Researcher: The target is a bacterial nucleoid-associated protein: MSILDQGKMLLKAKQMQKELKNIEVEAQSGDGSITVVVNGEMHLKELTLDESFLKPENKRQLEKNIQQTISEAMSRAQAITAEKTREIMKGMNLNIPGL

The starting nanobody is: QVQLQESGGGLVQAGGSLRLSCAASGSTSGINGMGWYRQAPGKEREFVAGILRVGTKRYADSVKGRFTISRDNAKNTVYLQMNSLKPEDTAVYYCAVDYDKPLTYPSTEEEEYDYWGQGTQVTVSS

In silico complex, binder last:
């Protein structure tokens, strides 16, 4: 891999990171009690609970819904990152093992 | 076919807010991505924000933090809430949708959008 190819890869990686900050994934629990927003960098940007569910008897269900909703959002964000990484590798015509 | 109807444009002072709406009608079951582009006088049309049916969103760097895209899948309507408006936001805003595209995140490429609205003027005075 040439020095020029390394410079192109670094520039594309920085551009991808900037684009990922601008992509947001929103997930919601099945009962609507939890809404989560995660960006393409896997940062949790928003966690919203529906006020009508804020009761002691809902504690365990809310905890489960939060965990499940965050996991869903992160899984979708990770898929986006993987796709954009493949696009960069294909556009640079690089043969990188394991990618 | 798909028809798009934009609304909500107008004149607003800098720092103000507007909310744009775009309702899709016709053969809407194939729509996945919906989004907004804008074109200022003498400039090329540029991507503003996009959203997929599953709620995945994408913003242009110039509007991130100020604009919020959302959609109502039951009404096939996309919204753009524009806050902290600047004179540089003055443009014709176009609604665009894809058709039958298996996107995992909104595209910024115009050719990925199959149907376009007529545009709505947004003017931000200083």
């Amino acid at each position: 891999m040439s020095i020029l190819d390394q410079g192109k890869m670094l520039l594309k990686a920085k551009q991808m990171q900037k684009e990922l900050k601008n992509i947001e994934v929103e997930a919601q629990s099945g009962d609507g009690s939890i809404t989560v927003v995660v960006n393409g960098e896997m940062h949790l940007k928003e966690l919203t609970l529906d006020e009508s569910f804020l009761k002691p008897e809902n504690k365990r269900q809310l905890e489960k819904n939060i965990q499940q909703t965050i996991s869903e959002a992160m899984s979708r964000a990770q898929a986006i990152t993987a796709e954009k990484t493949r696009e960069i590798m294909k556009g640079m015509n690089l043969n990188i093992p394991g990618l | 076919q798909v028809q798009l109807q934009e609304s909500g444009g107008g004149l607003v002072q800098a720092g103000g807010s507007l909310r744009l709406s775009c309702a899709a009608s016709g053969s809407t079951s194939g729509i996945n991505g919906m989004g907004w582009y804008r074109q200022a006088p003498g400039k090329e049309r540029e991507f503003v924000a996009g959203i997929l049916r599953v709620g995945t969103k994408r913003y242009a760097d110039s509007v991130k933090g100020r604009f919020t895209i959302s959609r109502d899948n039951a009404k096939n309507t996309v919204y753009l809430q524009m806050n902290s408006l600047k004179p540089e936001d003055t443009a014709v805003y176009y609604c665009a949708v894809d058709y039958d595209k298996p996107l995992t995140y909104p595209s910024t490429e115009e050719e990925e959008y199959d149907y376009w609205g007529q545009g709505t003027q947004v003017t931000v005075s200083s």

Modeller: All structures and binding outcomes here are computed predictions, with nothing measured.

Researcher: The first round makes T56F and K57H in the binder's CDR2, numbering sequentially along each chain. Is predicted binding preserved, improved or reduced?

Modeller: Greatly reduced. Binder T56 only grazes the target, while K57 makes a backbone hydrogen bond with target E24 and a salt bridge with E26. The variant has no reliable pose. Added bulk at 56 or lost charge at 57 could be responsible, and we keep the starting design.

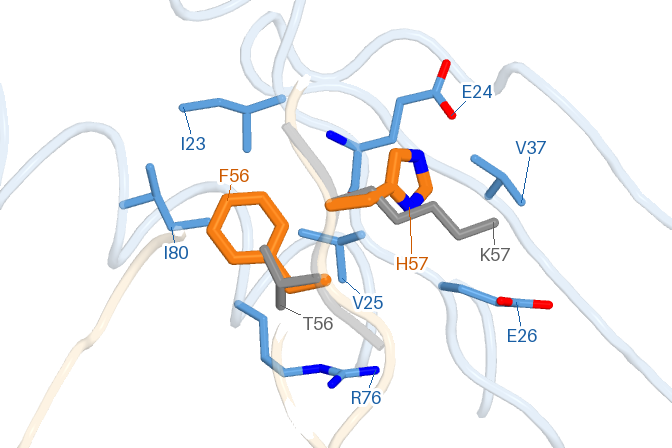
T56F and K57H laid onto the earlier pose near target E24, E26 and R76, with old side chains gray, new ones orange and target residues blue. The close-ups each come from a single predicted structure, whose polar contacts are dashed; some don't hold up in repeat predictions, and the text doesn't count them.

Researcher: Would the binder be expected to bind better or worse after T104I in CDR3?

Modeller: Better. The threonine hydrogen-bonds to target E83, whereas isoleucine packs against A79, I80 and E83. Covering this partly nonpolar helix face seems worth more than the hydrogen bond. T104I enters the working design.

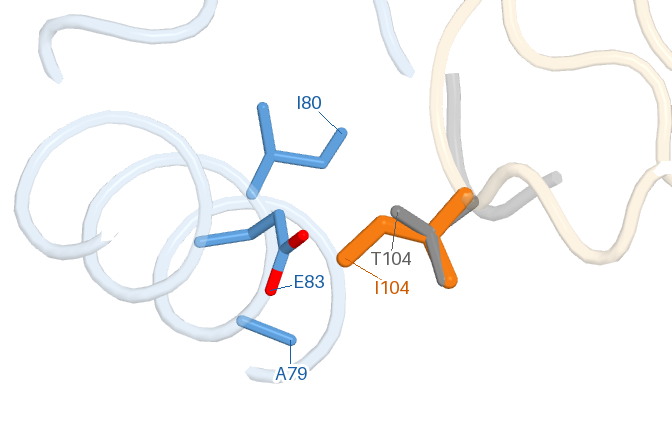
T104I beside target A79, I80 and E83.

Researcher: Is a variant with K57N and R58K a stronger predicted binder than the working design?

Modeller: No, far weaker. Binder K57 pairs with the backbone of target E24, and R58 forms a salt bridge with target E19 while resting against I23. After both substitutions, the model cannot place the binder with confidence. Removing one charge and shortening the neighbouring side chain could each matter.

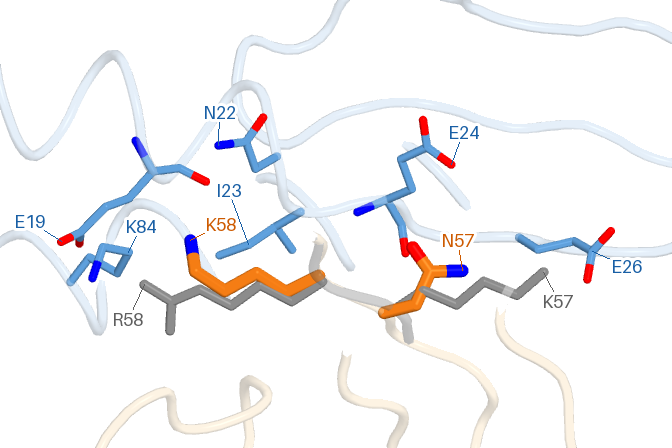
K57N and R58K laid onto the earlier pose near target E19, I23 and E24.

Researcher: What does R58T alone do to predicted binding?

Modeller: It reduces it. Threonine still touches target I23 and adds a hydrogen bond to the backbone of N22, but the salt bridge to E19 is gone. That bridge apparently outweighs any repulsion between the arginine and nearby target K84, so R58 stays.

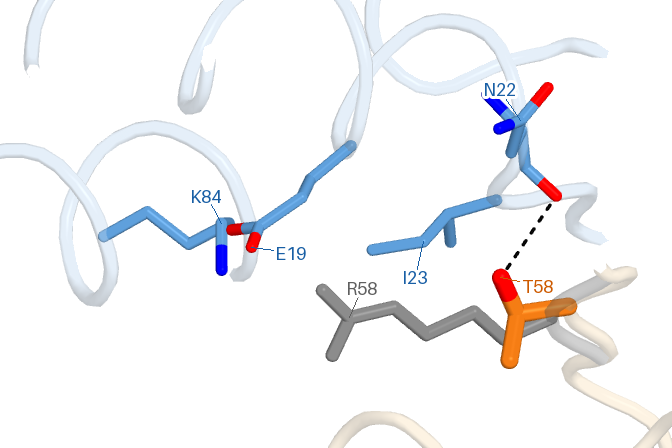
R58T among target E19, N22, I23 and K84.

Researcher: Should we expect better or worse binding after K57R?

Modeller: Better. In the working design, the lysine's only steady contact is its backbone bond to target E24. Arginine keeps that, packs against E24 and forms salt bridges with both E24 and E26. Its broad guanidinium group probably suits the paired glutamates on this strand. Binder V54 also gains packing against target R76. We carry K57R forward.

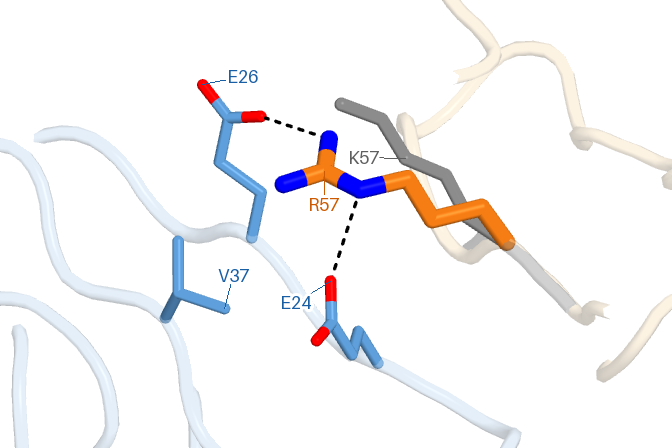
K57R beside target E24, E26 and V37.

Researcher: Does Y105L in CDR3 give a stronger binder in the model?

Modeller: No, a much weaker one. The tyrosine lies against target I23, I80, E83 and K84 and hydrogen-bonds to E87. Leucine reaches only the two isoleucines. Elsewhere, binder V54 and T56 lose contacts with target R76, and binder I104 leaves target A79, suggesting that the tyrosine steadies both loops. We keep it.

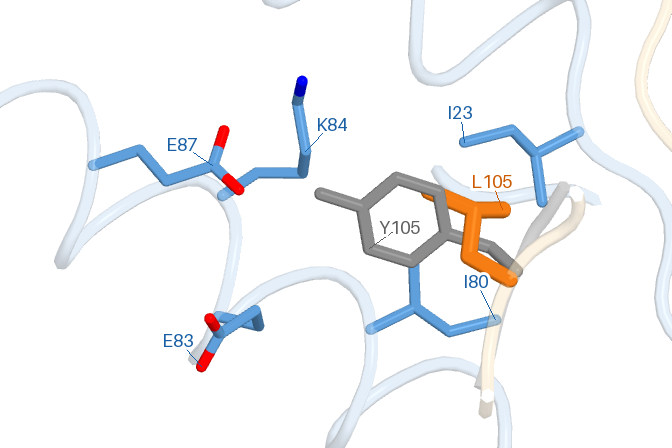
Y105L among target I23, I80, E83, K84 and E87.

Researcher: Is predicted binding preserved, improved or reduced if I104T restores the threonine?

Modeller: Reduced. The hydrogen bond to target E83 returns in place of the packing on A79, I80 and E83, and binder V54 stops packing against target R76. The preference for isoleucine thus holds with R57 present, and I104 stays.

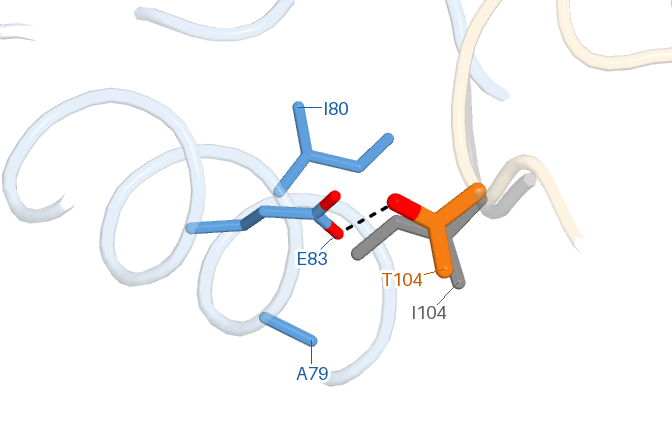
I104T beside target A79, I80 and E83.

Researcher: Would Y105I be predicted to bind better or worse?

Modeller: Far worse. Isoleucine touches target I23, I80, E83 and K84, as tyrosine does, but cannot hydrogen-bond to E87. Packing of binder V54 on target R76, and of binder I104 on target A79, is lost too. Nonpolar contact alone seems insufficient: the ring's shape, its hydroxyl or both probably matter.

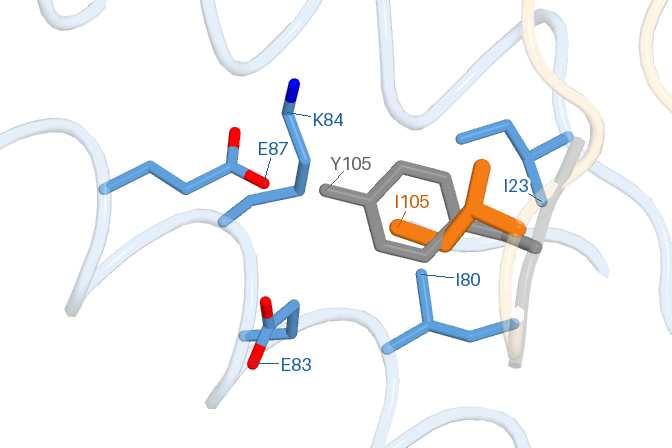
Y105I among target I23, I80, E83, K84 and E87.

Researcher: Do R57S and Y105L together make a stronger predicted binder?

Modeller: No, far weaker, with no dependable pose. Serine cannot replace the arginine's salt bridges to target E24 and E26, and leucine cannot hydrogen-bond to target E87. Since Y105L is already very costly alone, this round says little about serine itself.

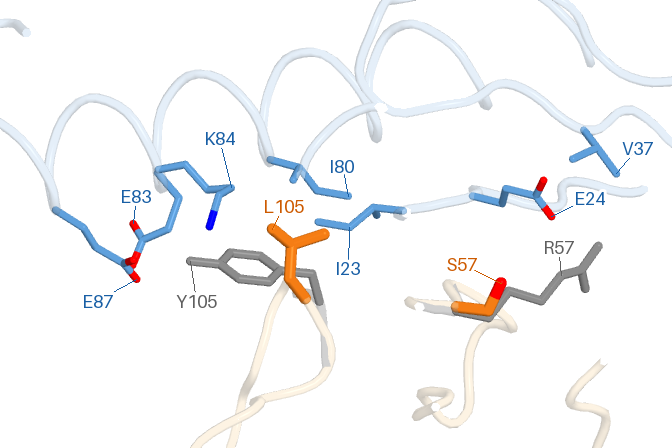
R57S and Y105L laid onto the earlier pose near target E24, I80 and E87.

Researcher: How does predicted binding respond to R57Q with Y59L, both in CDR2?

Modeller: It falls sharply, and the binder's placement becomes uncertain. Glutamine lacks the charge that binder R57 offers target E24 and E26. Binder Y59 bonds to target N22 backbone to backbone, which leucine could do in principle. That makes the lost charge a plausible cause, though the pair leaves it unresolved.

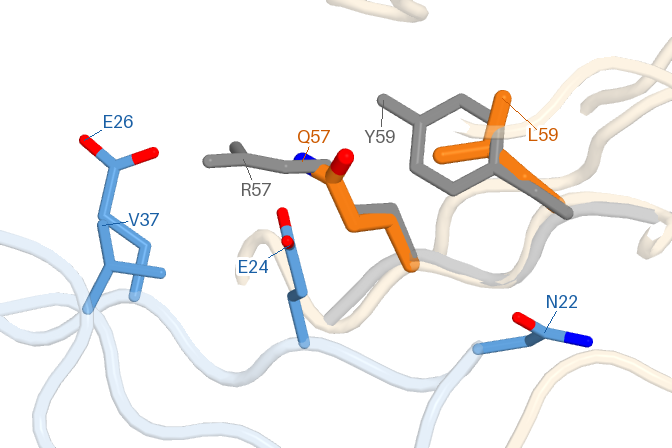
R57Q and Y59L laid onto the earlier pose near target N22, E24 and E26.

Researcher: Is binding expected to be better or worse with R57Y alone?

Modeller: Much worse, and no convincing pose emerges. Tyrosine is large and can donate a hydrogen bond, but it cannot form the arginine's salt bridges with target E24 and E26. Size evidently does not stand in for positive charge here.

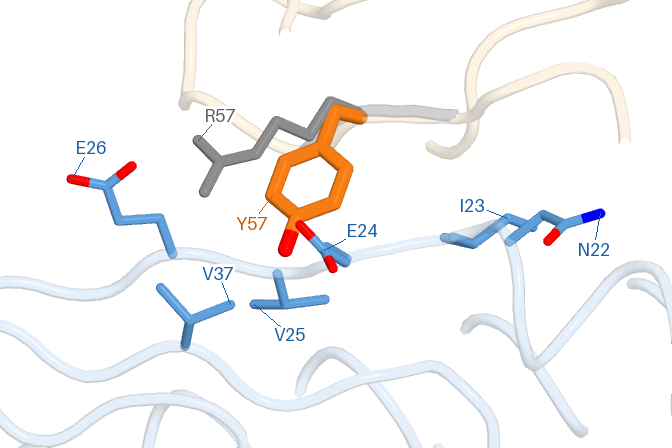
R57Y laid onto the earlier pose along the target segment from N22 to E26.

Researcher: Is the R58F variant predicted to bind more strongly than the working design?

Modeller: No, far more weakly, without a trustworthy pose. Phenylalanine might cover target I23 as the arginine does, but it has no charge for target E19. Threonine lacks that charge too and still docks, so the rigid ring may also fit poorly.

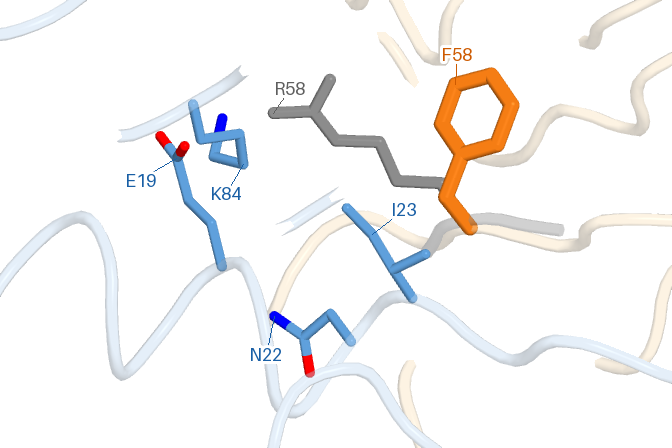
R58F laid onto the earlier pose near target E19, N22, I23 and K84.

Researcher: Does T56D preserve, improve or reduce predicted binding?

Modeller: It reduces it. In the working design, the threonine hydrogen-bonds to target R76. Aspartate forms a salt bridge with R76, packs against V25 and hydrogen-bonds to the backbone of E26. However, binder V54 loses its backbone bond to target R76, and binder I104 its contact with target A79. The local gains may come at the expense of the wider fit, so T56 stays.

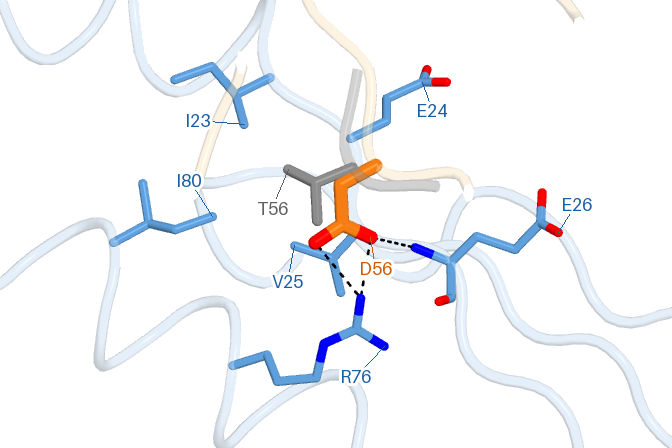
T56D beside target V25, E26 and R76.

Researcher: Would the model have R57G binding better or worse?

Modeller: Far worse, with no well-defined pose. Glycine could still make the backbone bond to target E24, but the side-chain packing and the salt bridges to E24 and E26 are impossible. Extra loop flexibility may add to the cost. We retain R57.

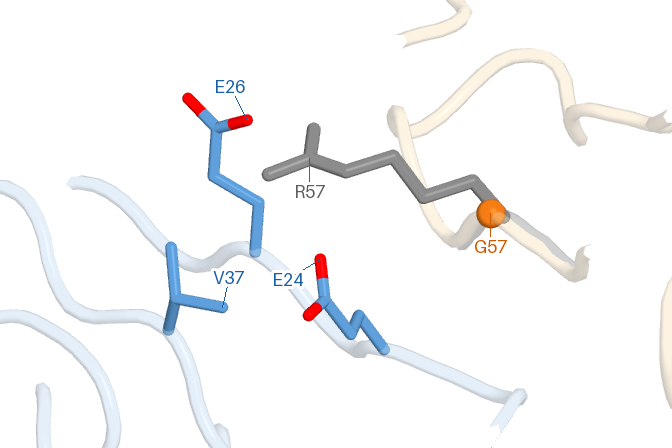
R57G laid onto the earlier pose near target E24, E26 and V37.

Researcher: Does V54Y in CDR2 make a stronger predicted binder?

Modeller: No, a far weaker one. The valine packs against target R76 and hydrogen-bonds to it through the backbone. With tyrosine the binder takes a different pose, in which residue 54 makes its backbone bond to target E26 and lies against E26 and Q28. The ring may be too bulky for the original site.

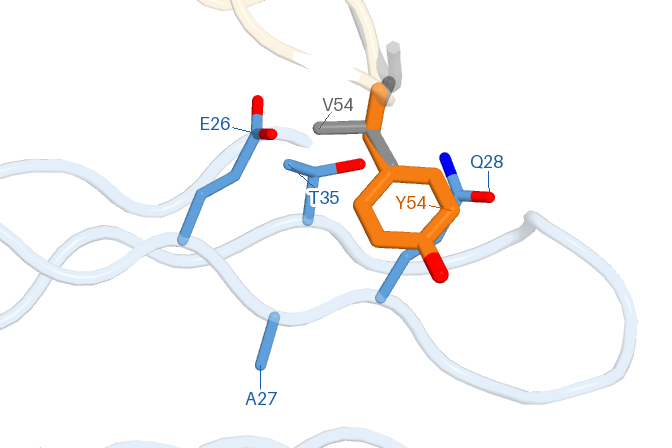
V54Y near target E26 and Q28, with the old binder laid onto the new pose.

Researcher: What happens to predicted binding with V54D and G55R together?

Modeller: It improves. Aspartate keeps the valine's backbone bond and packing with target R76, and adds a salt bridge to it. Binder G55 hardly reaches target E24 and E26, whereas arginine packs against E26, though without a salt bridge. Both new residues complement the local charge, but neither appears alone, so the credit cannot be divided. Both join the working design.

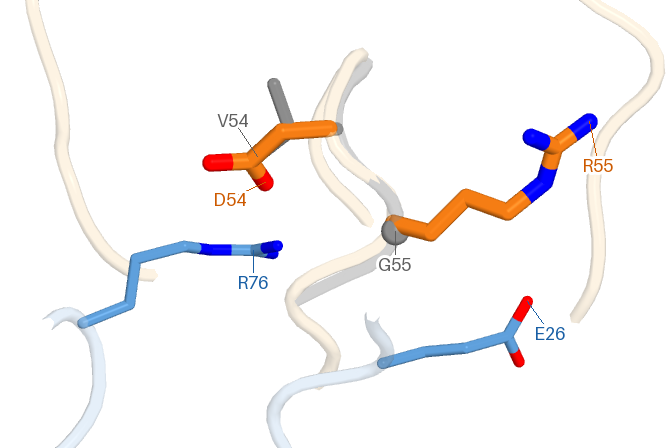
V54D and G55R beside target E26 and R76.

Researcher: Would D98S in CDR3 be expected to bind better or worse?

Modeller: Neither, it should be similar. Neither aspartate nor serine makes lasting contact with the target, so this charge seems to matter little at the interface. The working design keeps D98.

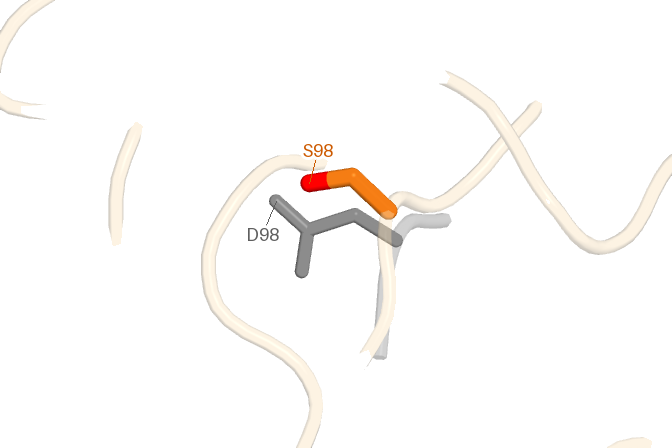
D98S, with no target residue close enough to be drawn.

Researcher: Is D98S combined with Y99L a stronger predicted binder?

Modeller: No, about equivalent. Both CDR3 positions lack steady target contacts before and after. Binder framework residue K64 gains a salt bridge to target E24, with no evident benefit. Neither substitution is kept.

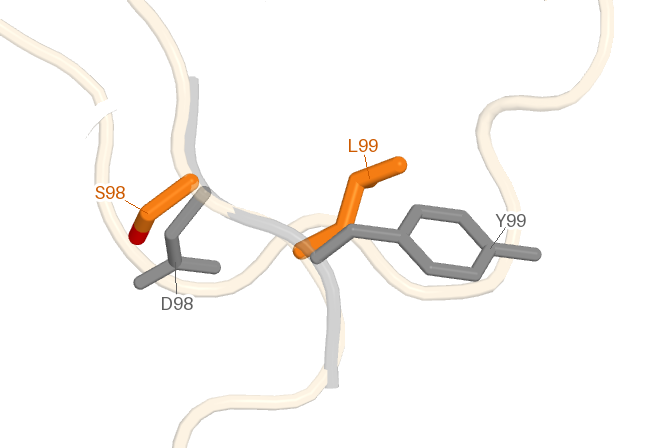
D98S and Y99L, with no target residue near enough to show.

Researcher: Is predicted binding preserved, improved or reduced by G30S in CDR1 together with D98S?

Modeller: Preserved. Neither position engages the target consistently in either design. Binder K64 again bridges to target E24, while binder D61 stops packing against target K18, with little net effect. The working design is unchanged.

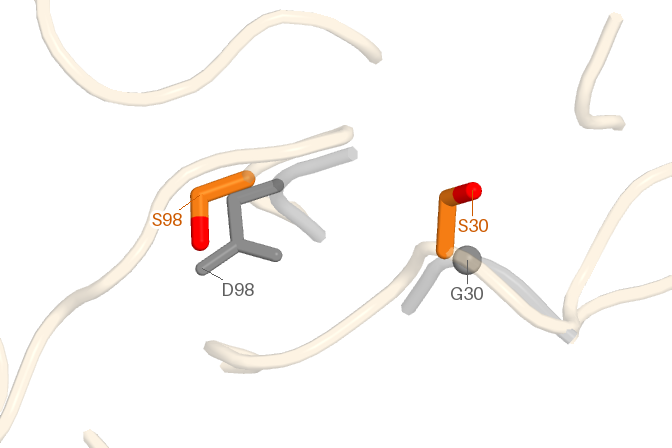
G30S and D98S, with no target residue within drawing range.

Researcher: Which design comes out best overall?

Modeller: The one carrying V54D, G55R, K57R and T104I, which has a confidently modelled interface and is predicted to bind far better than the start. Its sequence is: QVQLQESGGGLVQAGGSLRLSCAASGSTSGINGMGWYRQAPGKEREFVAGILRDRTRRYADSVKGRFTISRDNAKNTVYLQMNSLKPEDTAVYYCAVDYDKPLIYPSTEEEEYDYWGQGTQVTVSS

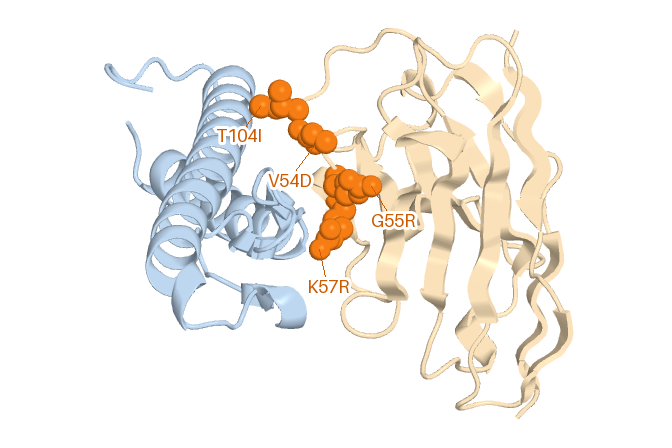
The whole final complex, with the target pale blue, the binder pale orange and side chains that differ from the start as orange spheres.

Researcher: What does this target want from a binder?

Modeller: The predictions favor a CDR2 that pairs with the target's backbone at N22 and E24 and matches the surrounding charges. That means arginine at binder 57 for target E24 and E26, and arginine at binder 58 for target E19. Binder D54 and R55 are favored as a pair, facing target R76 and E26, with binder T56 hydrogen-bonding to R76. From the binder's framework, D61 and K64 add contacts around target K18, K21 and N22.

In CDR3, the predictions favor isoleucine at binder 104 against target A79 and I80, and tyrosine at binder 105 to span target I23 and the helix and reach E87. They argue against uncharged residues at binder 57 or 58, leucine or isoleucine at 105, tyrosine at 54 and aspartate at 56. The substitutions tried at binder 30, 98 and 99, which lack steady target contacts, leave predicted binding about the same.